The binder covered a surface of a bacterial DUF5678 domain-containing protein where strands, helices and loops meet, with hydrophobic side chains lying among charged ones. The binder was a 125-residue nanobody, numbered sequentially along its chain rather than by an antibody scheme. All structures and binding effects were computed, not measured.

Target sequence: MKLPTTNEEMEAIYNRYVKPLEGQYWGKFVAVCLDGRVLLGDDELQLFQEALHQFGSGNFVMMRVGLKAVGKIR

Starting binder sequence: QVQLVESGGGSVQAGGSLRLSCAASGQTSSLLGYGWFRQAPGKEREGVAALSLILGSTYYADSVKGRFTVSLDNAKNTVYLQMNSLKPEDTALYYCAAAKSISYTFPPEEWFDYWGQGTQVTVSA

Computed backbone of the complex, before any changes:
Amino acid sequence: MKLPTTNEEMEAIYNRYVKPLEGQYWGKFVAVCLDGRVLLGDDELQLFQEALHQFGSGNFVMMRVGLKAVGKIR
Amino acid sequence: QVQLVESGGGSVQAGGSLRLSCAASGQTSSLLGYGWFRQAPGKEREGVAALSLILGSTYYADSVKGRFTVSLDNAKNTVYLQMNSLKPEDTALYYCAAAKSISYTFPPEEWFDYWGQGTQVTVSA
Repeated sequence: MKLPTTNEEMEAIYNRYVKPLEGQYWGKFVAVCLDGRVLLGDDELQLFQEALHQFGSGNFVMMRVGLKAVGKIR
Repeated sequence: QVQLVESGGGSVQAGGSLRLSCAASGQTSSLLGYGWFRQAPGKEREGVAALSLILGSTYYADSVKGRFTVSLDNAKNTVYLQMNSLKPEDTALYYCAAAKSISYTFPPEEWFDYWGQGTQVTVSA
């Protein structure tokens, strides 16, 4: 997939990769790689650093389980 | 760090069954998926089966669907591959692999972070 550039694209990523986690992992942070891998973590900064290491800069989006509207795409 | 140790390999006649085990130790709470791969002499390693802990999903190569079953004993941190109706073409070195990521598709080997040393399965005609 590609980096999301609209709210609709961001919501589609959430619905496919993050929404399935809502039942058990509400409030956790996620990093969604453009290749479809997902990392899960309790600490946003630590997860971001791990995602940079594993996925590389520019290859993932950060989201939070249960917080669909995470702001504007940058 | 995570260590994976396979066991249960061996020789069996075609039509037989084997169950492979893979015991995970170390920081196993970081693991979100497991996979089984195999490599026959002179061939590339190929995916056989995979399991997502978070999604509960299982994935199988077409060549093993209906014959092989991947499962997990969470209490023992042990993943299994039940192999039924074995064929000579199933002869290979079988590897256990584990991933820190969630996969929504059959994960390629590059998505796995930890690997075992392998256990040999030999199926005679």

In the starting model, CDR3 supplied most of the contacts, lying along target strand residues G36 to V38 and reaching helix residues Y17, P20, L21 and E50. CDR2 met the target's loop residue Y25. Each trial edited the best design so far, called the parent sequence, and was compared with it.

Trial 1 made the CDR2 edits I54V and L55D. Predicted affinity stood far below that of the parent sequence. Binder I54 had packed on target Y25, while L55 had grazed target P20. The variant had no reliable pose, so its contacts could not be read. A carboxylate beside a nonpolar proline ring may have been costly, but the edits were not separated here.

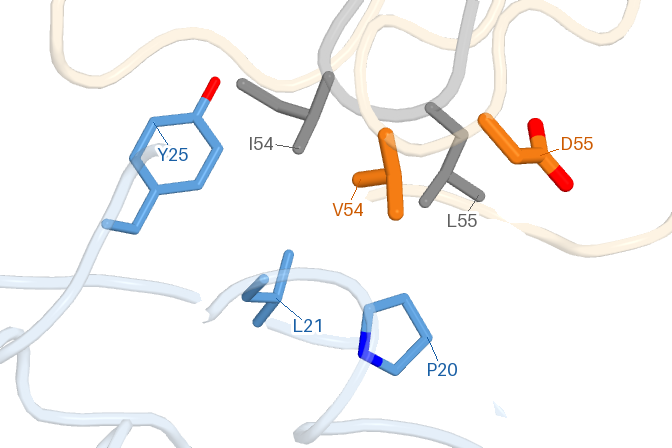
I54V and L55D near target P20, L21 and Y25, with old side chains in gray, new ones in orange and target residues in blue. Each close-up shows one of several predicted models, with close polar atoms joined by dashes; some don't hold up in repeat predictions, and the text doesn't count them.

Trial 2 introduced L55S in CDR2 and S101T in CDR3, and binding was predicted to weaken sharply. Binder S101 had rested against target R37, and the model could no longer place the binder with confidence. Threonine added a branch beside the strand and serine removed hydrophobic bulk near target P20. Either could have been responsible.

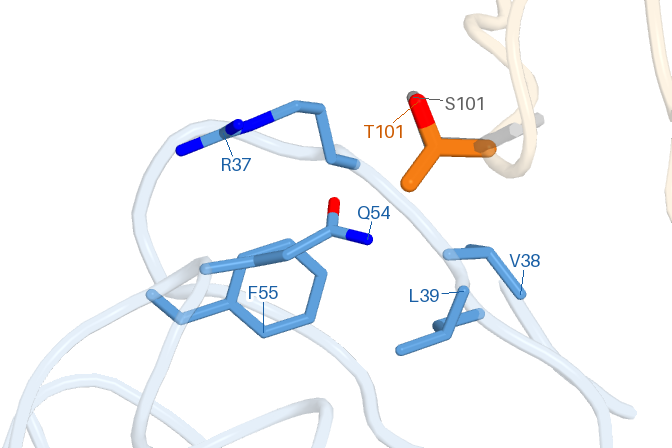
S101T beside target R37, V38 and L39.

Trial 3 tested S101W alone, which greatly impaired modelled binding. No dependable pose emerged. The small serine had fitted against target R37, and an indole there plausibly kept CDR3 from lying close to the strand.

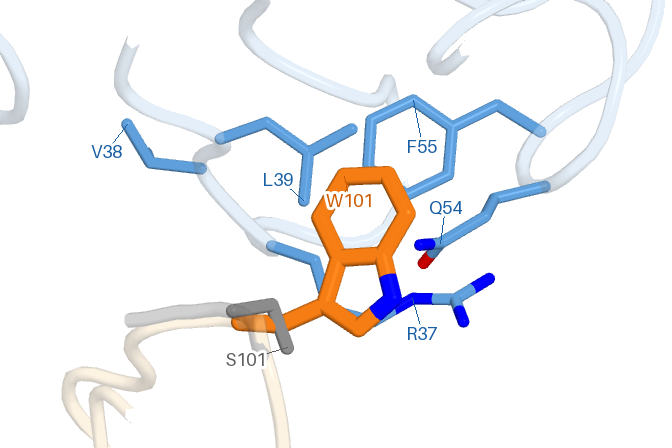
S101W, laid onto the earlier design's pose, beside target R37, V38 and L39.

Trial 4 combined Y104N and W111Y in CDR3, rendering the binder far less potent in the prediction. Binder Y104 had hydrogen-bonded to the backbone of target Y17 and packed on Y17, P20 and V38. Binder W111 had covered target D35, G36 and R37. Both side chains shrank together and the pose became uncertain, so neither edit could be singled out.

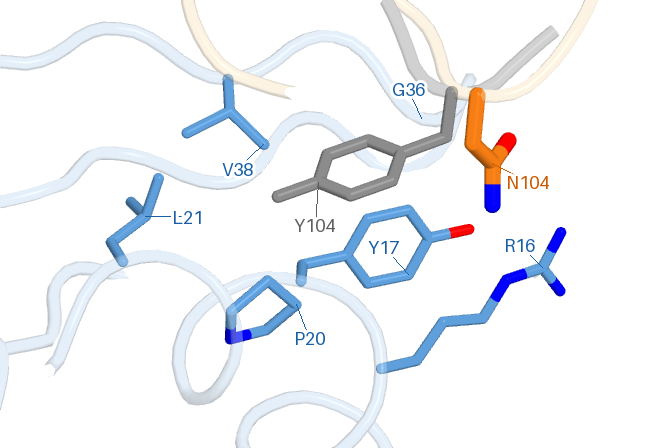
Y104N, laid onto the earlier design's pose, near target Y17, P20 and V38.

Trial 5 made Y104S on its own, and the binder was expected to bind much worse. The complex was again unresolved. Serine kept a hydroxyl but lost the ring, suggesting that the site needed tyrosine's reach to the target Y17 backbone, its broad packing face, or both.

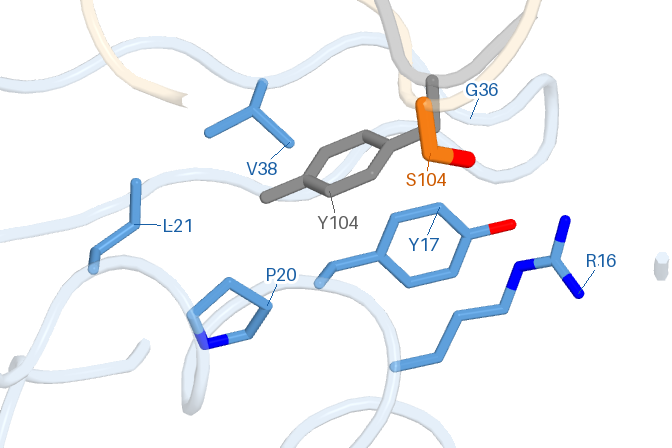
Y104S near target Y17, P20 and V38.

Trial 6 made I54V alone. Computed affinity stood above that of the parent sequence, and the edit was carried forward. Valine, shorter by one carbon, still packed on target Y25, and binder I102 gained a contact with target L40. The smaller side chain may have let the loops settle differently against the target. This result also pointed to L55D, alone or in combination, as the liability in trial 1.

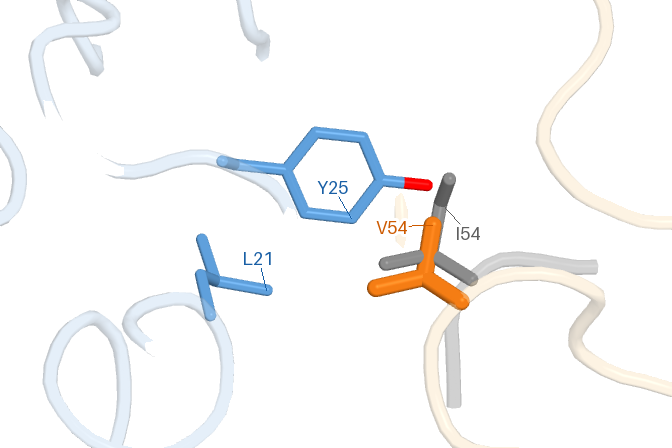
I54V beside target L21 and Y25.

Trial 7 introduced I102F and W111F into the new parent sequence, and binding was forecast to weaken greatly. Binder I102 had packed on target L21, V38 and L40 and shared a backbone-to-backbone hydrogen bond with V38. In this parent, W111 lay on target D35 and R37. One side chain grew while the other shrank, and without a trustworthy pose their effects could not be told apart.

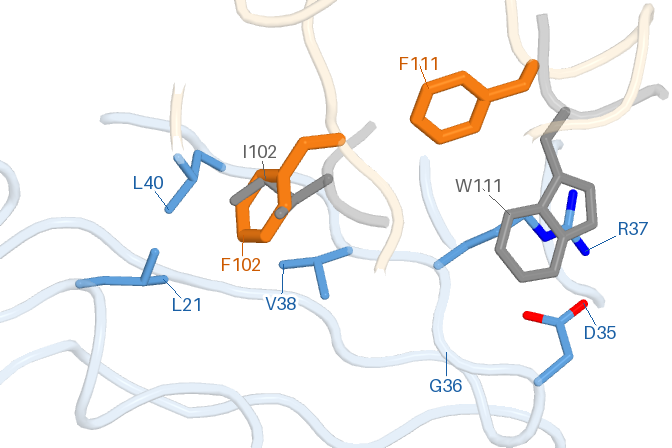
I102F and W111F with target L21, D35, R37, V38 and L40.

Trial 8 isolated W111F, which severely impaired predicted binding and left the binder's placement in doubt. Phenylalanine offered less surface to target D35 and R37 than tryptophan, whose electron-rich indole generally suits an arginine neighbour. This edit was sufficient for a loss like that in trial 7, leaving the effect of I102F unknown.

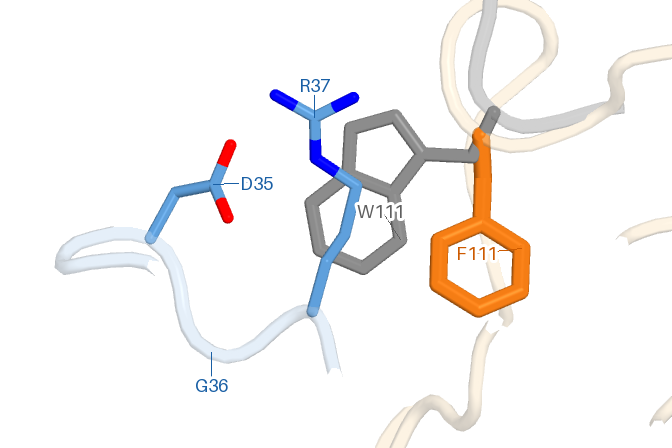
W111F beside target D35, G36 and R37.

Trial 9 made T105E in CDR3, which rendered the binder less potent in the model. Neither the threonine nor the glutamate held a steady contact with the target, so the contacts did not explain the decline.

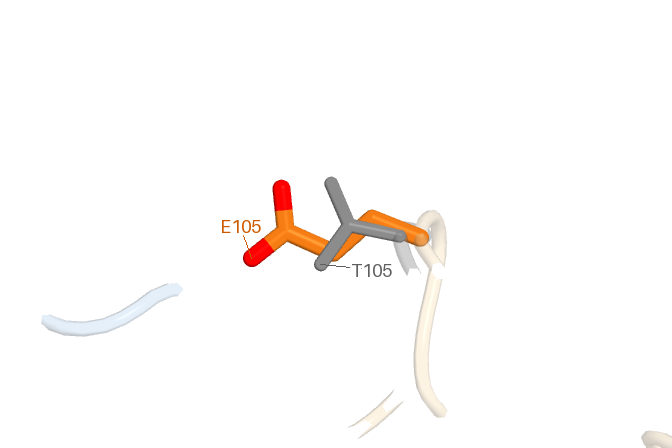
T105E, with no target residue close enough to be drawn.

Trial 10 made S101A, and the binder was predicted to bind the target far worse. No credible pose replaced the one in which serine had met target R37. Alanine only removed the hydroxyl, so crowding could not account for every loss at this position. Serine's small size and polarity may both have mattered, perhaps in shaping the loop.

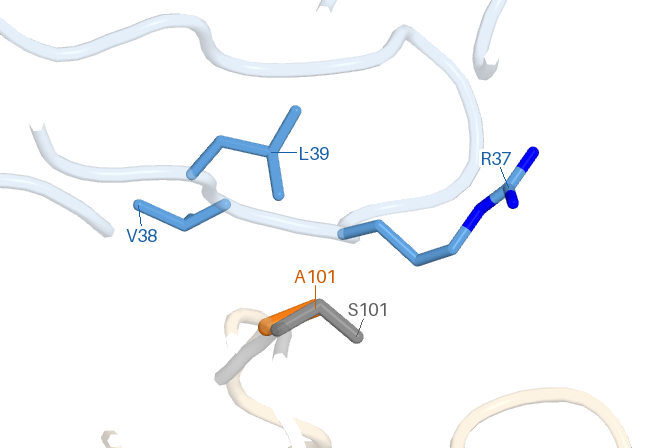
S101A beside target R37, V38 and L39.

Trial 11 paired K100T with S101P in CDR3. Modelled affinity fell far below that of the parent sequence, with no settled pose. Binder K100 had formed a salt bridge with target E50 in the starting design, though in this parent it only brushed target L39 and Q54. Threonine removed its charge and length, while proline constrained the backbone next to target R37. Their shares of the loss were unknown.

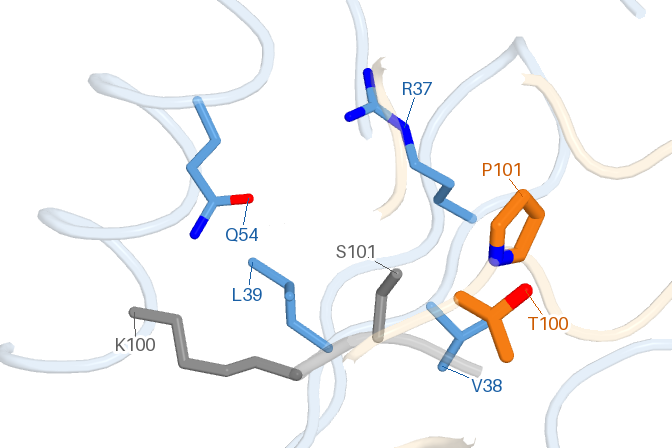
K100T and S101P, laid onto the earlier design's pose, near target R37, V38, L39 and Q54.

Trial 12 introduced L32W in CDR1 and K100Q in CDR3, and binding was expected to weaken steeply. Binder L32 had only skimmed target L40, and the variant could not be positioned reliably. Tryptophan may have crowded that edge of the interface, or the neutral glutamine may have lost an attraction to the target's acidic E50.

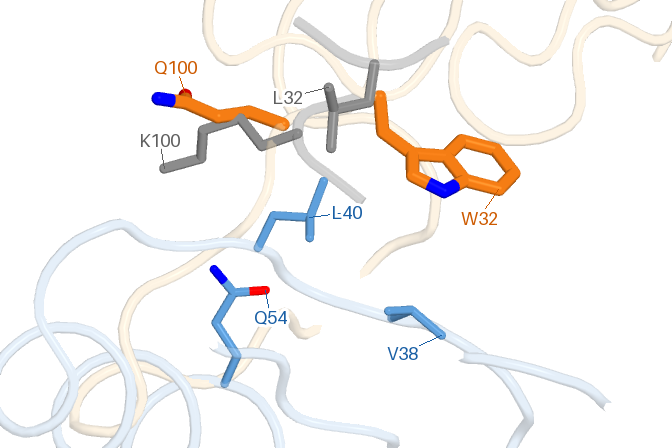
L32W and K100Q, laid onto the earlier design's pose, near target V38, L40 and Q54.

Trial 13 combined Y104P and W111Y, which badly impaired computed binding. Proline could supply neither tyrosine's hydroxyl nor its aromatic face toward target Y17, P20 and V38, and the ring over target D35 and R37 shrank as well. The geometry was uncertain, and the result agreed with trial 4 without isolating either edit.

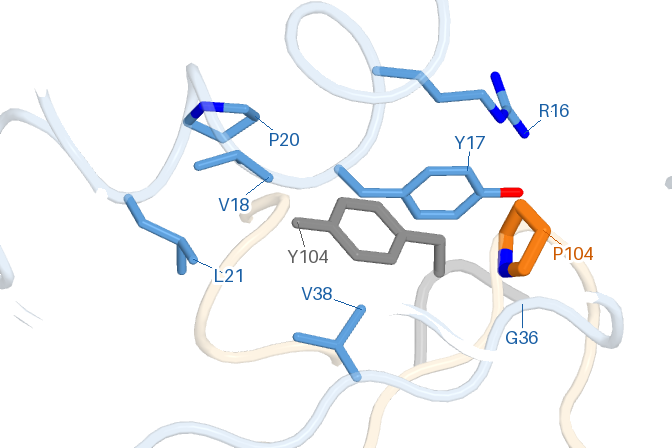
Y104P near target Y17, P20 and V38.

Trial 14 made S103T in CDR3, rendering the binder far less potent by prediction. The serine had no persistent target contact and the variant had no clear pose, so contacts offered no explanation. A branched residue between binder I102 and Y104 may have disturbed the backbone that presented them.

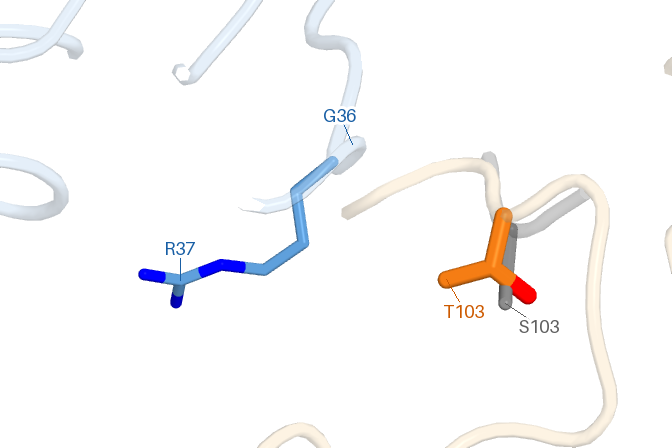
S103T near target G36 and R37.

Trial 15 tested W111Y alone, and the binder was computed to bind much worse, again without a convincing pose. Tyrosine's hydroxyl did not rescue what phenylalanine had lost. The larger fused ring of tryptophan appeared to suit target D35 and R37 better than either single ring.

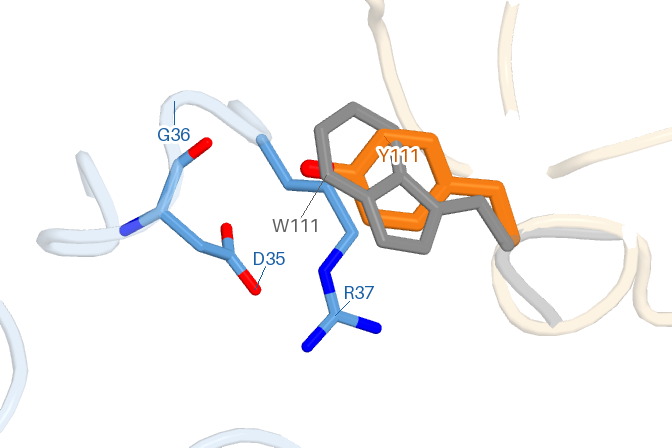
W111Y, laid onto the earlier design's pose, beside target D35, G36 and R37.

Trial 16 made L32I in CDR1 and L55F in CDR2. Expected affinity stood far below that of the parent sequence, and the pose was indeterminate. Binder L32 had lightly touched target L40, and L55 had no lasting contact in this parent. Both replacements stayed hydrophobic, and the sparse contacts did not account for so large a drop.

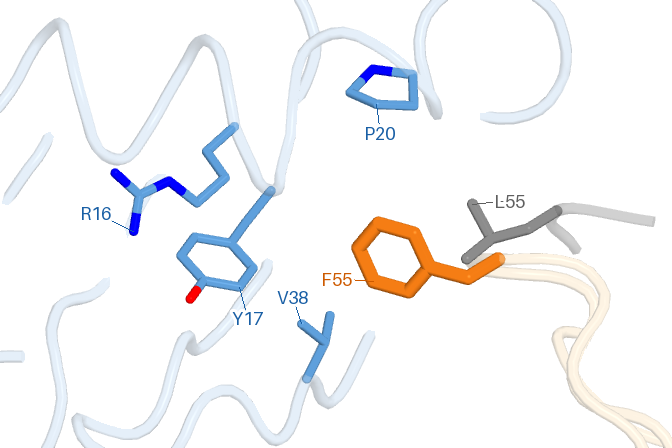
L55F near target R16, Y17, P20 and V38.

Trial 17 introduced I102F and T105E together. Binding was predicted to improve greatly, and both edits were carried forward. Binder F102 kept the packing on target L21 and V38 and the backbone hydrogen bond with V38, although it lost the contact with L40. Binder E105 just reached target D35, and K100 now packed on target Q54. The phenyl ring may have filled the hydrophobic patch more fully. However, I102F was never tested alone and T105E alone had been unfavorable, so the gain could be credited only to the pair.

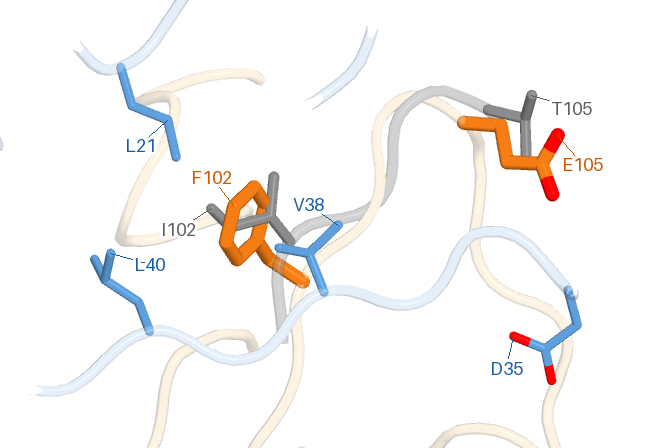
I102F and T105E with target L21, D35, V38 and L40.

Trial 18 made W111F in this updated parent sequence. It impaired predicted binding, though less drastically than in trial 8, and was not kept. This time the contacts could be read: tryptophan had covered target D35, G36 and R37, whereas phenylalanine retained only D35 and R37. Binder E105 gained a salt bridge with target R16, which apparently did not make up for the smaller ring.

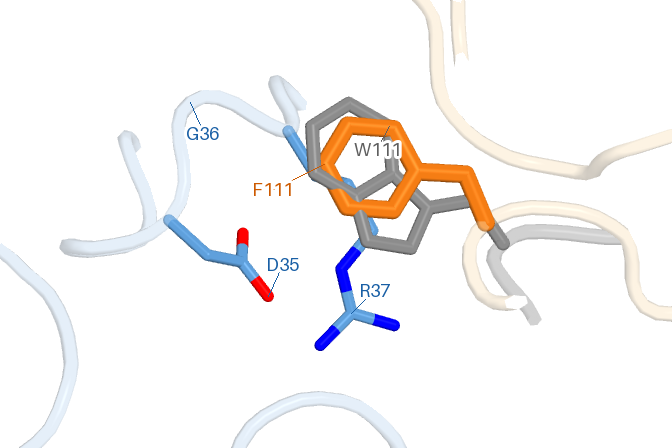
W111F with target D35, G36 and R37.

The best design was that of trial 17, carrying I54V, I102F and T105E. It was predicted to bind far better than the starting design, with a confidently modelled interface.

Final binder sequence: QVQLVESGGGSVQAGGSLRLSCAASGQTSSLLGYGWFRQAPGKEREGVAALSLVLGSTYYADSVKGRFTVSLDNAKNTVYLQMNSLKPEDTALYYCAAAKSFSYEFPPEEWFDYWGQGTQVTVSA

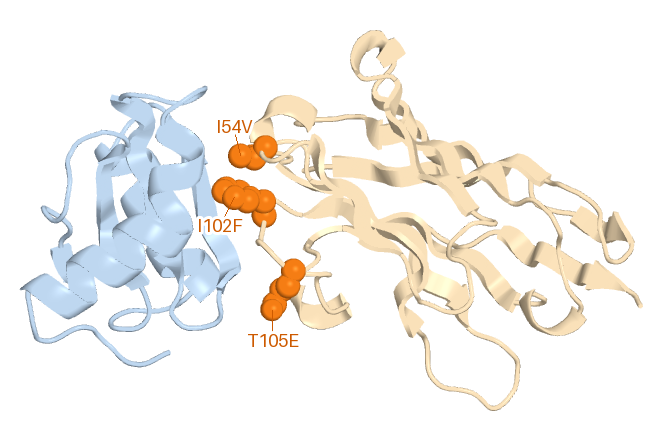
The whole final complex, with the target in pale blue, the binder in pale orange and side chains that differ from the start as orange spheres.

The predictions favored a CDR3 held against the target's strand by a backbone hydrogen bond from binder position 102 to target V38, with a hydrophobic side chain there covering target L21 and V38. Phenylalanine served best when accompanied by binder E105. Around it, they favored serine at 101 against target R37, tyrosine at 104 to pack on target Y17 and P20 and hydrogen-bond to the Y17 backbone, and tryptophan at 111 across target D35, G36 and R37. Binder K100 formed a salt bridge with target E50 and packed on Q54, although it was never replaced in isolation. In CDR2, a compact valine at 54 was preferred, and in the final model it packed on target Y25 and L40 and made a backbone hydrogen bond with Y25.

The predictions argued against smaller rings at binder position 111, against removing the ring at 104, and against even modest changes to the serines at 101 and 103. Every variant altered at binder L32 or L55 also fared poorly, though always alongside another edit. Many of these losses came without a reliable pose, so they marked what to avoid more firmly than they showed why.